# Shaping a minibinder against the lipoprotein Blc

The target is the outer membrane lipoprotein Blc from a Pseudomonadota bacterium, or possibly one domain of it. Its binding site brings together a helix near the amino terminus, several strands and their neighboring loops, mixing hydrophobic side chains with charged ones.

Target sequence: MKFARNIFPTQPLEILLRTLNDLGFPFMDSQRAETQTVRNVDLERFMGTWFVQSHTPLLIDDHSSNQTETYALNASGAIDVTYHFQRFGREFTLEPEGKVINKKTNAHWSMRFFKIFPGDYLIVRLADDYSYTAVSVPSKKLLWIMSREKSMDPKIYQDLCTNLKKDGYAVDSMRLVPQS

The starting design is a 76-residue minibinder that meets this site with its first and third helices.

Starting sequence: MTPEEYRARQIRQLRTMIDIVDAAIEDHLARTGRPAKGGIPEILARYNAEADSASMETLEERRAILLLMLDAVLKQ

Predicted complex (target, then binder):
């Protein structure tokens, strides 16, 4: 009885948690840091399409190209998200649900692919003209650099990476996303 | 959003994630495939497949979990 219970009960949960993490569902992070975000985001201005210039690759989007994130405010005050990319000659679209957690800054969202598995989305850098942004998670281990245009000035990109690395973000683990 | 609309969205997202993993599996097999008949290039392809076997095992494991999640939602 005790022997049989010990063989199976914990392994499916561990596999599930690793699967969710590999698929981009950072559903738990005990080190949340509200001080990481920018102070004031105009949500209407932040909406629309962002071209991903670089990201920390996950199982679902490693080797991706033409990766975009499109945001739109809906009538309920939530954010409709369209996460689009090409991979291995195919196109994929994921549509997580976004919700602003900190309405004082608008820079901390929850992103949910399923009702019970939210992940934190932190806007940690934003250009004054909204031409580029950097998004991370409380642990700083996942990072996205995105721009309004398909390309980004290499000097601006490099200066942004230097600034982020100084603050402990995982810049060295990012890959550049081809945009065409 | 109604419960039925949430369920439909969950099913669509899980099927898309399974499609993403299946595309990765197809690419892995194409790069590391099992040659029908062998010369030196085919021997190297089999060796590369063994070097990638942990990655293929991971992909299959993730696919199995996604299928279990899909089955659970379909039974609600």
């Amino acid at each position: 009885m005790k022997f049989a219970r010990n063989i199976f009960p914990t392994q499916p949960l561990e596999i599930l948690l690793r699967t969710l993490n590999d698929l981009g569902f950072p559903f738990m992070d005990s080190q949340r840091a509200e001080t990481q975000t920018v102070r004031n985001v105009d949500l209407e201005r932040f909406m629309g399409t962002w071209f991903v210039q670089s990201h920390t690759p996950l199982l679902i989007d490693d080797h991706s190209s033409n990766q975009t994130e499109t945001y739109a405010l809906n009538a309920s005050g939530a954010i409709d998200v369209t996460y689009h990319f090409q991979r291995f000659g195919r196109e994929f679209t994921l549509e997580p649900e976004g919700k602003v957690i900190n309405k004082k800054t608008n820079a901390h969202w929850s992103m949910r692919f399923f009702k019970i598995f939210p992940g934190d989305y932190l806007i940690v850098r934003l250009a004054d003209d909204y031409s580029y942004t950097a998004v991370s998670v409380p642990s700083k281990k996942l990072l996205w650099i995105m721009s309004r245009e398909k390309s980004m000035d290499p000097k601006i990109y490099q200066d942004l990476c230097t600034n982020l690395k100084k603050d402990g973000y995982a810049v060295d683990s990012m890959r550049l996303v081809p945009q065409s | 959003m109604t419960p039925e609309e949430y369920r439909a969205r969950q099913i669509r997202q899980l099927r898309t994630m399974i499609d993403i993993v299946d595309a990765a599996i197809e690419d892995h097999l194409a790069r590391t495939g099992r040659p029908a008949k062998g010369g030196i290039p085919e021997i190297l392809a089999r060796y590369n497949a063994e070097a990638d076997s942990a990655s293929m095992e991971t992909l299959e494991e993730r696919r199995a979990i996604l299928l279990l999640m899909l089955d659970a939602v379909l039974k609600q």

All structures here, and every verdict on whether a swap strengthens, weakens or preserves binding, come from computation rather than measurement. Each trial modifies the best design so far, the incumbent, and is compared with it.

## The first helix and its flanks

Trial 1 introduces Q10M/A24H into the first helix. Binder Gln10 only grazes target Phe114 and Lys115, while Ala24 lies at the edge of target Arg87 and Phe88. The pair is predicted to be neutral, and the starting design stays. His24 now rests against target Phe88, but Met10 remains peripheral. Small gains may be offset by losses elsewhere, including the contact of binder Ile20 with target Phe85.

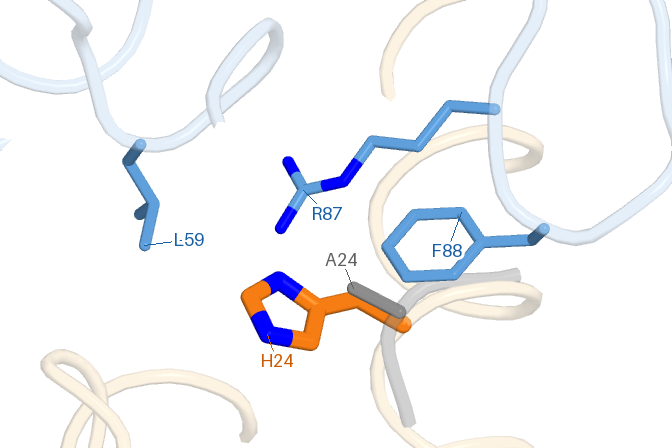
A24H beside target Leu59, Arg87 and Phe88, with the old side chain in gray, the new one in orange and target residues in blue. The close-ups each come from a single predicted structure, whose polar contacts are dashed; a bond that most other predictions lack is treated as absent in the text.

Trial 2, Y6R/E61P, replaces binder Tyr6, which brushes target Glu97, and third-helix Glu61, which lies against target Ile15. The variant is predicted to bind far worse. It cannot be placed reliably on the target, so its contacts are unknown. Proline lacks a backbone amide hydrogen and could distort the helix, although removing the aromatic ring may also contribute.

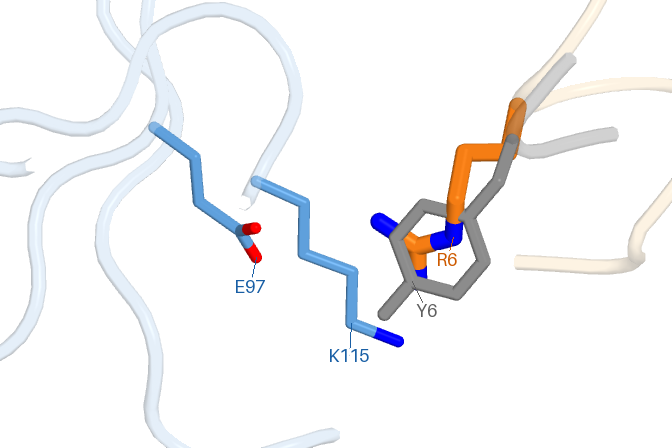
Y6R with target Glu97 and Lys115.

In trial 3, R9F/Q10A removes binder Arg9, which hydrogen-bonds to the backbone of target Glu95 and Pro96, and shortens the lightly engaged Gln10. The calculation strongly disfavors it. Both new side chains touch target Phe114, and Phe9 also meets target Glu95, but the binder shifts and sheds third-helix contacts. Hydrophobic packing seems a poor substitute for arginine's polar interactions.

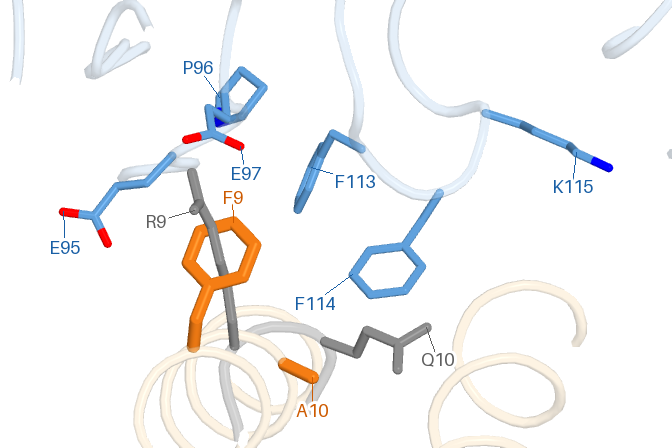
R9F/Q10A with target Glu95, Pro96 and Phe114.

Trial 4, R9Y/R62L, changes the same backbone-binding arginine together with binder Arg62, which contacts target Arg18 and Thr19 and forms a salt bridge with Asp22. The result is a poorer predicted binder. Tyr9 keeps a hydrogen bond to the backbone of target Glu95, Leu62 finds no lasting partner, and the pose moves. Either swap could be responsible.

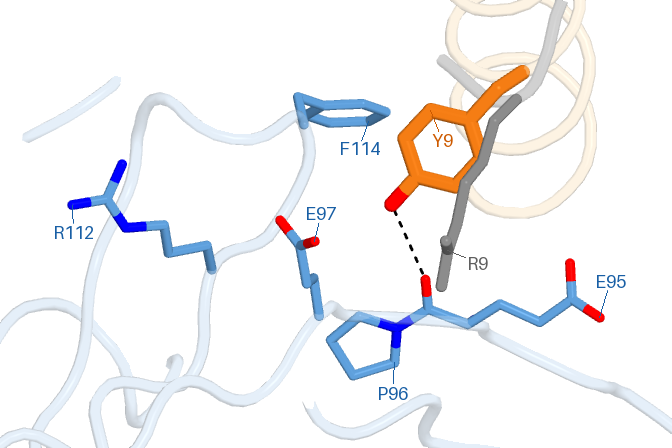
R9Y with target Glu95, Pro96 and Arg112.

Trial 5 applies E61Q/I65V to the third helix, where both original residues touch target Ile15 and Ile65 also meets target Thr19. Predicted binding is essentially unchanged, and neither swap is kept. Gln61 disengages, while Val65 sits against target Leu16 and Thr19. This patch apparently accepts a smaller branched hydrophobic residue.

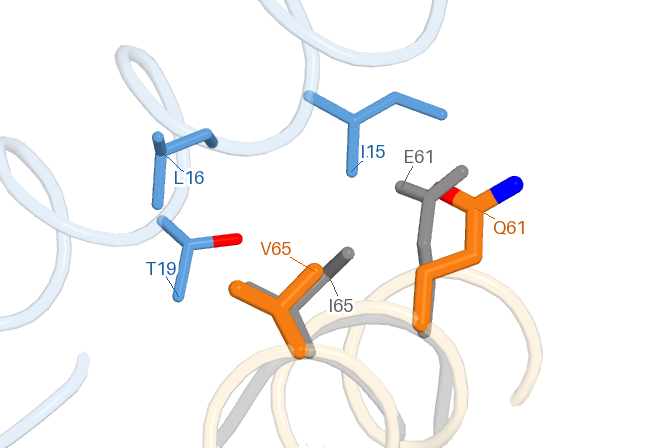
E61Q/I65V with target Ile15, Leu16 and Thr19.

## The strand edge and surrounding loops

Trial 6 makes Q13N/V21I in the first helix. Binder Gln13 lies across target Leu94 and Glu95, hydrogen-bonding to the latter's backbone, and Val21 scarcely reaches target Leu59. This design is predicted to bind far better and becomes the incumbent.

Asn13 retains the backbone bond and contacts target Phe113, while Ile21 settles against target Leu59. Binder Arg9 exchanges its backbone bonds for a salt bridge with target Asp80, and binder Thr16 gains target Phe92. An amide shorter by one methylene may seat the helix more snugly as the larger hydrophobic residue fills a gap, but this trial cannot separate the two effects.

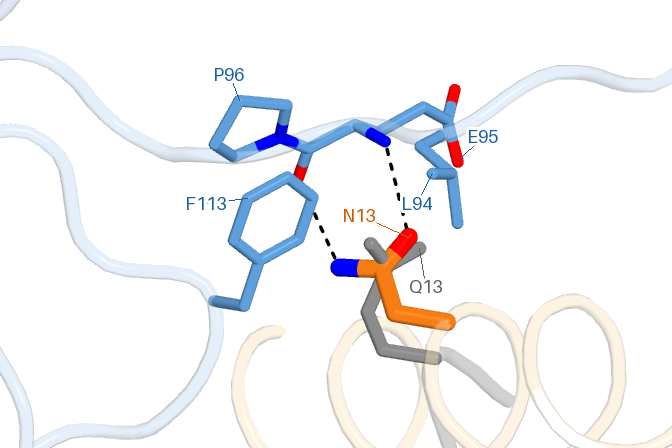
Q13N with target Leu94, Glu95, Pro96 and Phe113.

Trial 7, R12T/N13I/R62S, alters three polar binder residues: Arg12 pairs with target Glu95, Asn13 bonds to that residue's backbone, and Arg62 pairs with target Asp22. The combination is predicted to be highly deleterious, and no dependable pose emerges. Isoleucine's side chain cannot hydrogen-bond and threonine carries no charge, so a weakened hold on target Glu95 is a plausible cause.

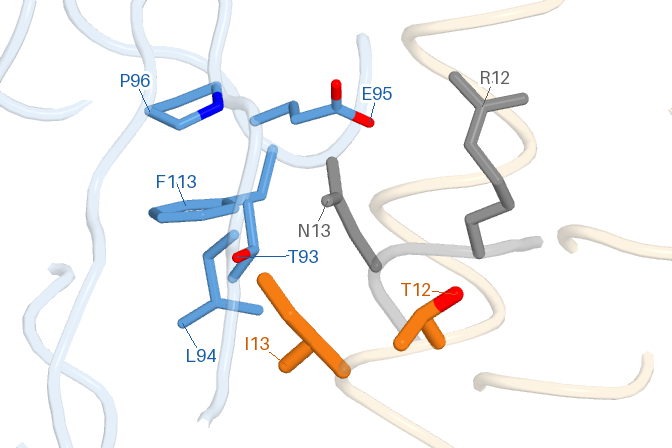
R12T/N13I laid onto the earlier design's pose, with target Thr93 to Pro96 and Phe113.

In trial 8, Y6L/L66M, binder Tyr6 starts out against target Lys115 and hydrogen-bonded to its backbone, while Leu66 touches target Leu23. The calculation disfavors the variant. Met66 preserves its contact, but Leu6 merely skims target Glu97, and binder Ile21 parts from target Leu59. The missing ring is the likelier cause, since leucine has less reach and no flat face.

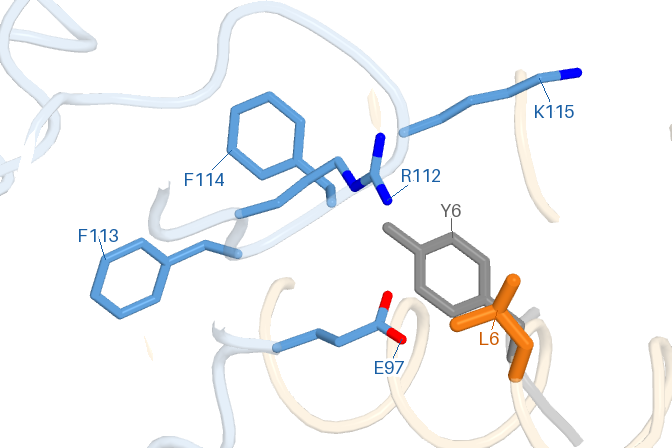
Y6L with target Glu97, Arg112 and Lys115.

Trial 9 tests E61A/R62Q. Binder Glu61 contacts target Ile15, and Arg62 spans target Arg18, Thr19 and Leu59 while pairing with Asp22. The variant is predicted to bind worse. Ala61 makes no stable contact, and Gln62 retains only target Leu59. Reduced coverage of the target helix might contribute, but the contacts do not establish that either lost interaction is needed.

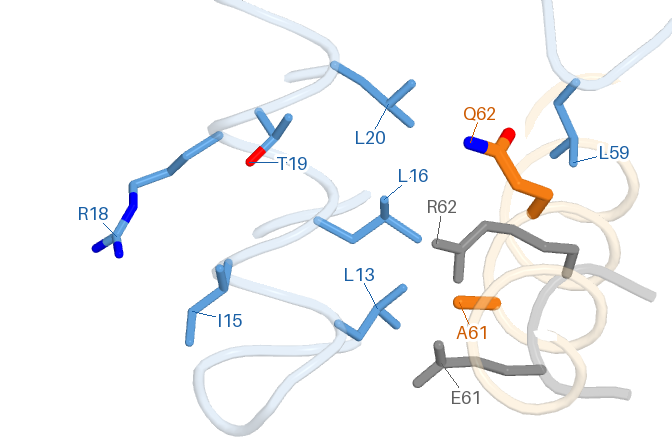
E61A/R62Q with target Ile15, Arg18, Thr19 and Leu59.

Trial 10, Y6L/N13Q/L66V, changes the binder residues that touch target Lys115, Glu95 and Leu23, respectively. It yields a far poorer predicted binder. Leu6 and Val66 both fall out of contact. Gln13 still bonds to the backbone of target Glu95, yet binder Arg9 loses target Asp80, Thr16 loses target Phe92, and Asp19 loses target Arg90. This partly reverses the rearrangement of trial 6, suggesting that amide length influences how the helix sits, although the other swaps may share the cost.

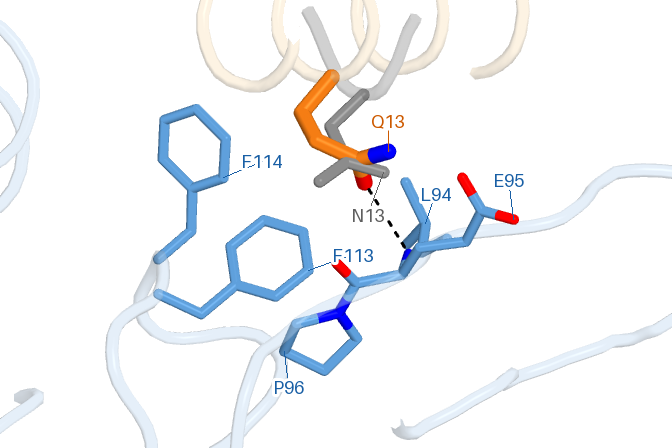
N13Q with target Leu94, Glu95 and Phe113.

## The charged rim and the target helix

Trial 11 combines D19R/A24D/T58N. Binder Asp19 forms a salt bridge with target Arg90 and touches Phe92, Ala24 rests on target Phe88, and Thr58 is marginally close to target Asp22. Together the swaps are predicted to be deleterious. Arg19 bonds to the backbone of target Glu91 and Asp24 pairs with target Arg87, while Asn58 is unengaged and packing against target Phe88 diminishes. That loss, or a positive charge near target Arg90, may outweigh the new polar bonds.

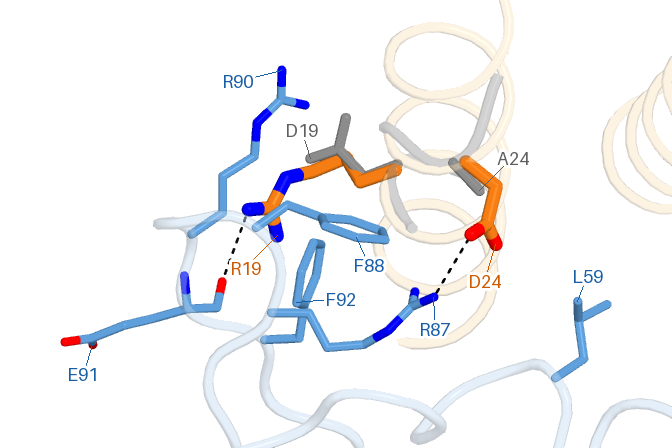
D19R/A24D with target Arg87, Phe88, Arg90, Glu91 and Phe92.

In trial 12, D19Q/R62H/L68M replaces the binder's salt-bridge partners for target Arg90 and Asp22, along with Leu68, which has no consistent target contact. The calculation shows no clear preference, and the incumbent stands. Gln19 is only loosely engaged, His62 hydrogen-bonds to target Thr19 and Asp22, and Met68 reaches target Phe8. Either the new contacts compensate or the two salt bridges contribute little.

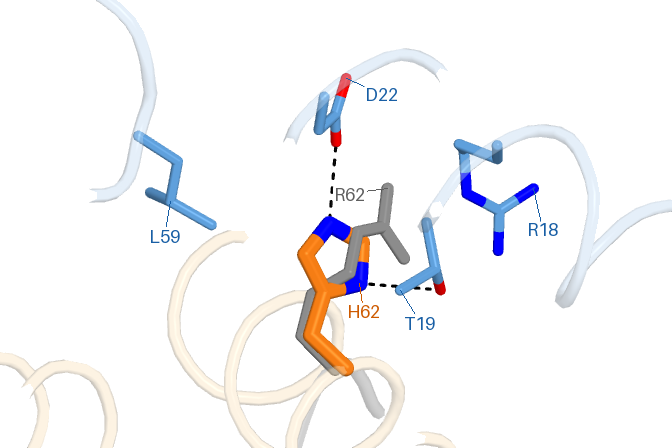
R62H with target Arg18, Thr19, Asp22 and Leu59.

Trial 13, R9F/L68F, puts phenylalanine in place of binder Arg9, now paired with target Asp80 and lying along Glu95, and of the unengaged Leu68. Predicted binding is far worse. Phe9 nestles among target Pro96, Glu97, Phe113 and Phe114, but the salt bridge disappears and packing is rearranged along the first helix. Phe68 stays clear of the target. As in trial 3, a well-surrounded ring appears unable to replace arginine, though an effect of Phe68 within the binder cannot be excluded.

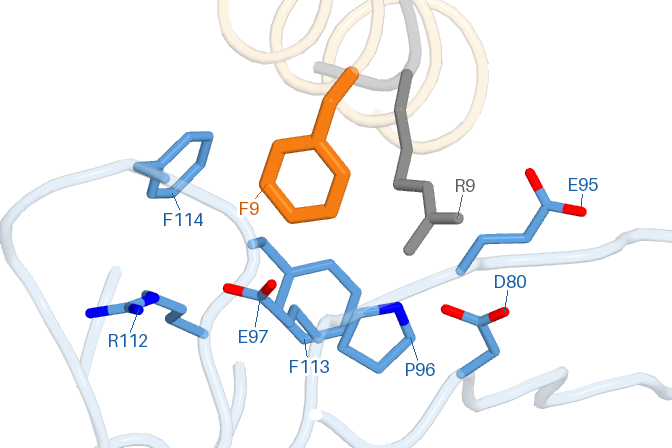
R9F with target Asp80, Pro96, Glu97, Phe113 and Phe114.

Trial 14, D19Q/I21L/R62S, again replaces the partners of target Arg90 and Asp22, and also changes binder Ile21, which touches target Leu59. The set is predicted to be neutral and is not carried forward. Leu21 keeps its contact, whereas Gln19 and Ser62 hardly reach the target. With little visible compensation, both salt bridges look dispensable here, perhaps because pairing charges barely repays the cost of removing their water.

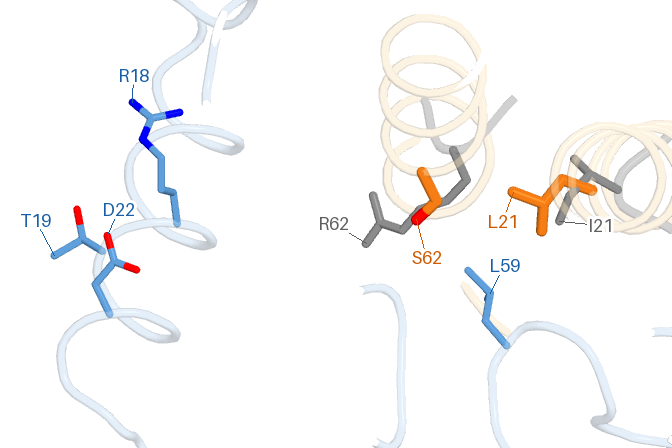
I21L/R62S with target Arg18, Thr19, Asp22 and Leu59.

## The loop around target Phe114

Trial 15 introduces Y6F/A23G/E57K. Binder Tyr6 bonds to the backbone of target Lys115, Ala23 touches target Phe88, and Glu57 has no regular partner on the target. The calculation favors this variant, which becomes the incumbent with all three swaps. Phe6 gives up the hydrogen bond but lies against target Arg112, Phe114 and Lys115. Gly23 makes only glancing contact and Lys57 none that persists. Broader packing of the ring is the most visible explanation, although no trial isolates it.

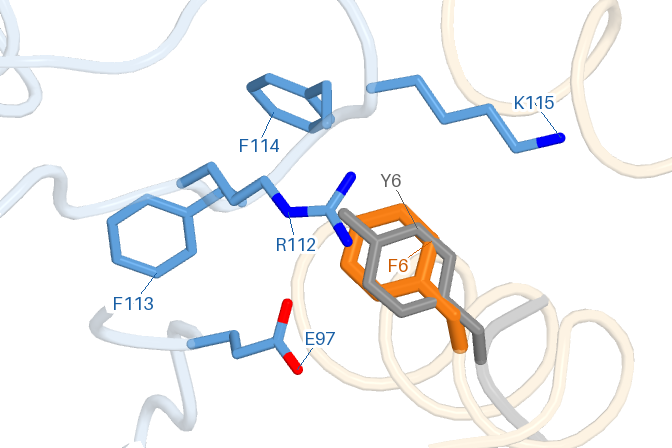
Y6F with target Arg112, Phe114 and Lys115.

Trial 16, F6Q/A45V/A49G, exchanges that packed ring and two second-helix alanines that do not engage the target. The variant is predicted to bind worse. Gln6 only brushes target Lys115, Val45 and Gly49 remain out of contact, and the pose shifts. This fits a preference for an aromatic residue at binder position 6, though glycine might also loosen the second helix.

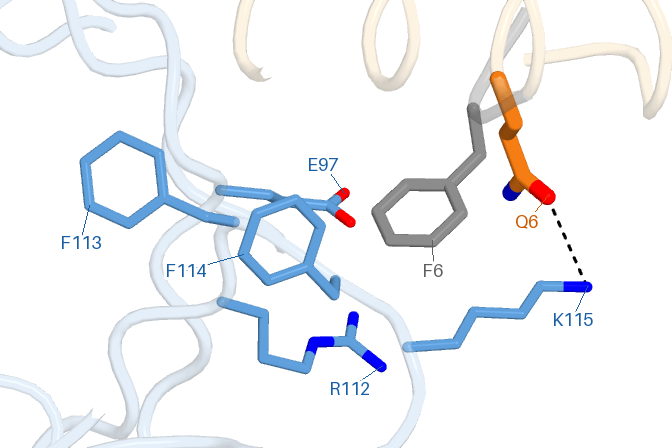
F6Q with target Arg112, Phe114 and Lys115.

## The interface as a whole

The best design overall comes from trial 15 and carries Y6F/Q13N/V21I/A23G/E57K. It is predicted to bind far better than the starting design, and its interface is modelled with confidence.

Final sequence: MTPEEFRARQIRNLRTMIDIIDGAIEDHLARTGRPAKGGIPEILARYNAEADSASMKTLEERRAILLLMLDAVLKQ

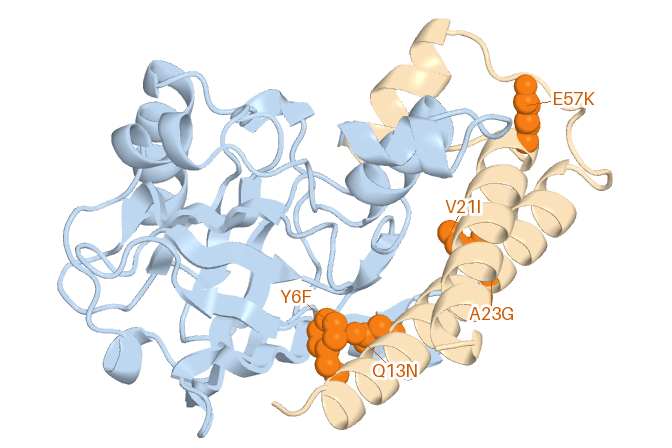
The final complex, with the target in pale blue, the binder in pale orange and side chains that differ from the start as orange spheres.

The predictions favor a binder anchored through its first helix, with the caveat that every swap was tested alongside others. They point to an aromatic ring at position 6 against target Arg112, Phe114 and Lys115, arginine at 9 facing target Asp80, asparagine at 13 bonding to the backbone of target Glu95, and isoleucine or leucine at 21 against target Leu59. Binder Leu14, Met17, Ile20 and Met69 supply hydrophobic packing but were never varied.

The calculation is more permissive at the rim, accepting glutamine at binder positions 19 and 61, histidine or serine at 62, and valine at 65 in the combinations tried. It disfavors designs with an aromatic residue at 9, a nonaromatic one at 6, isoleucine or glutamine at 13, proline or alanine at 61, or arginine at 19 together with aspartate at 24.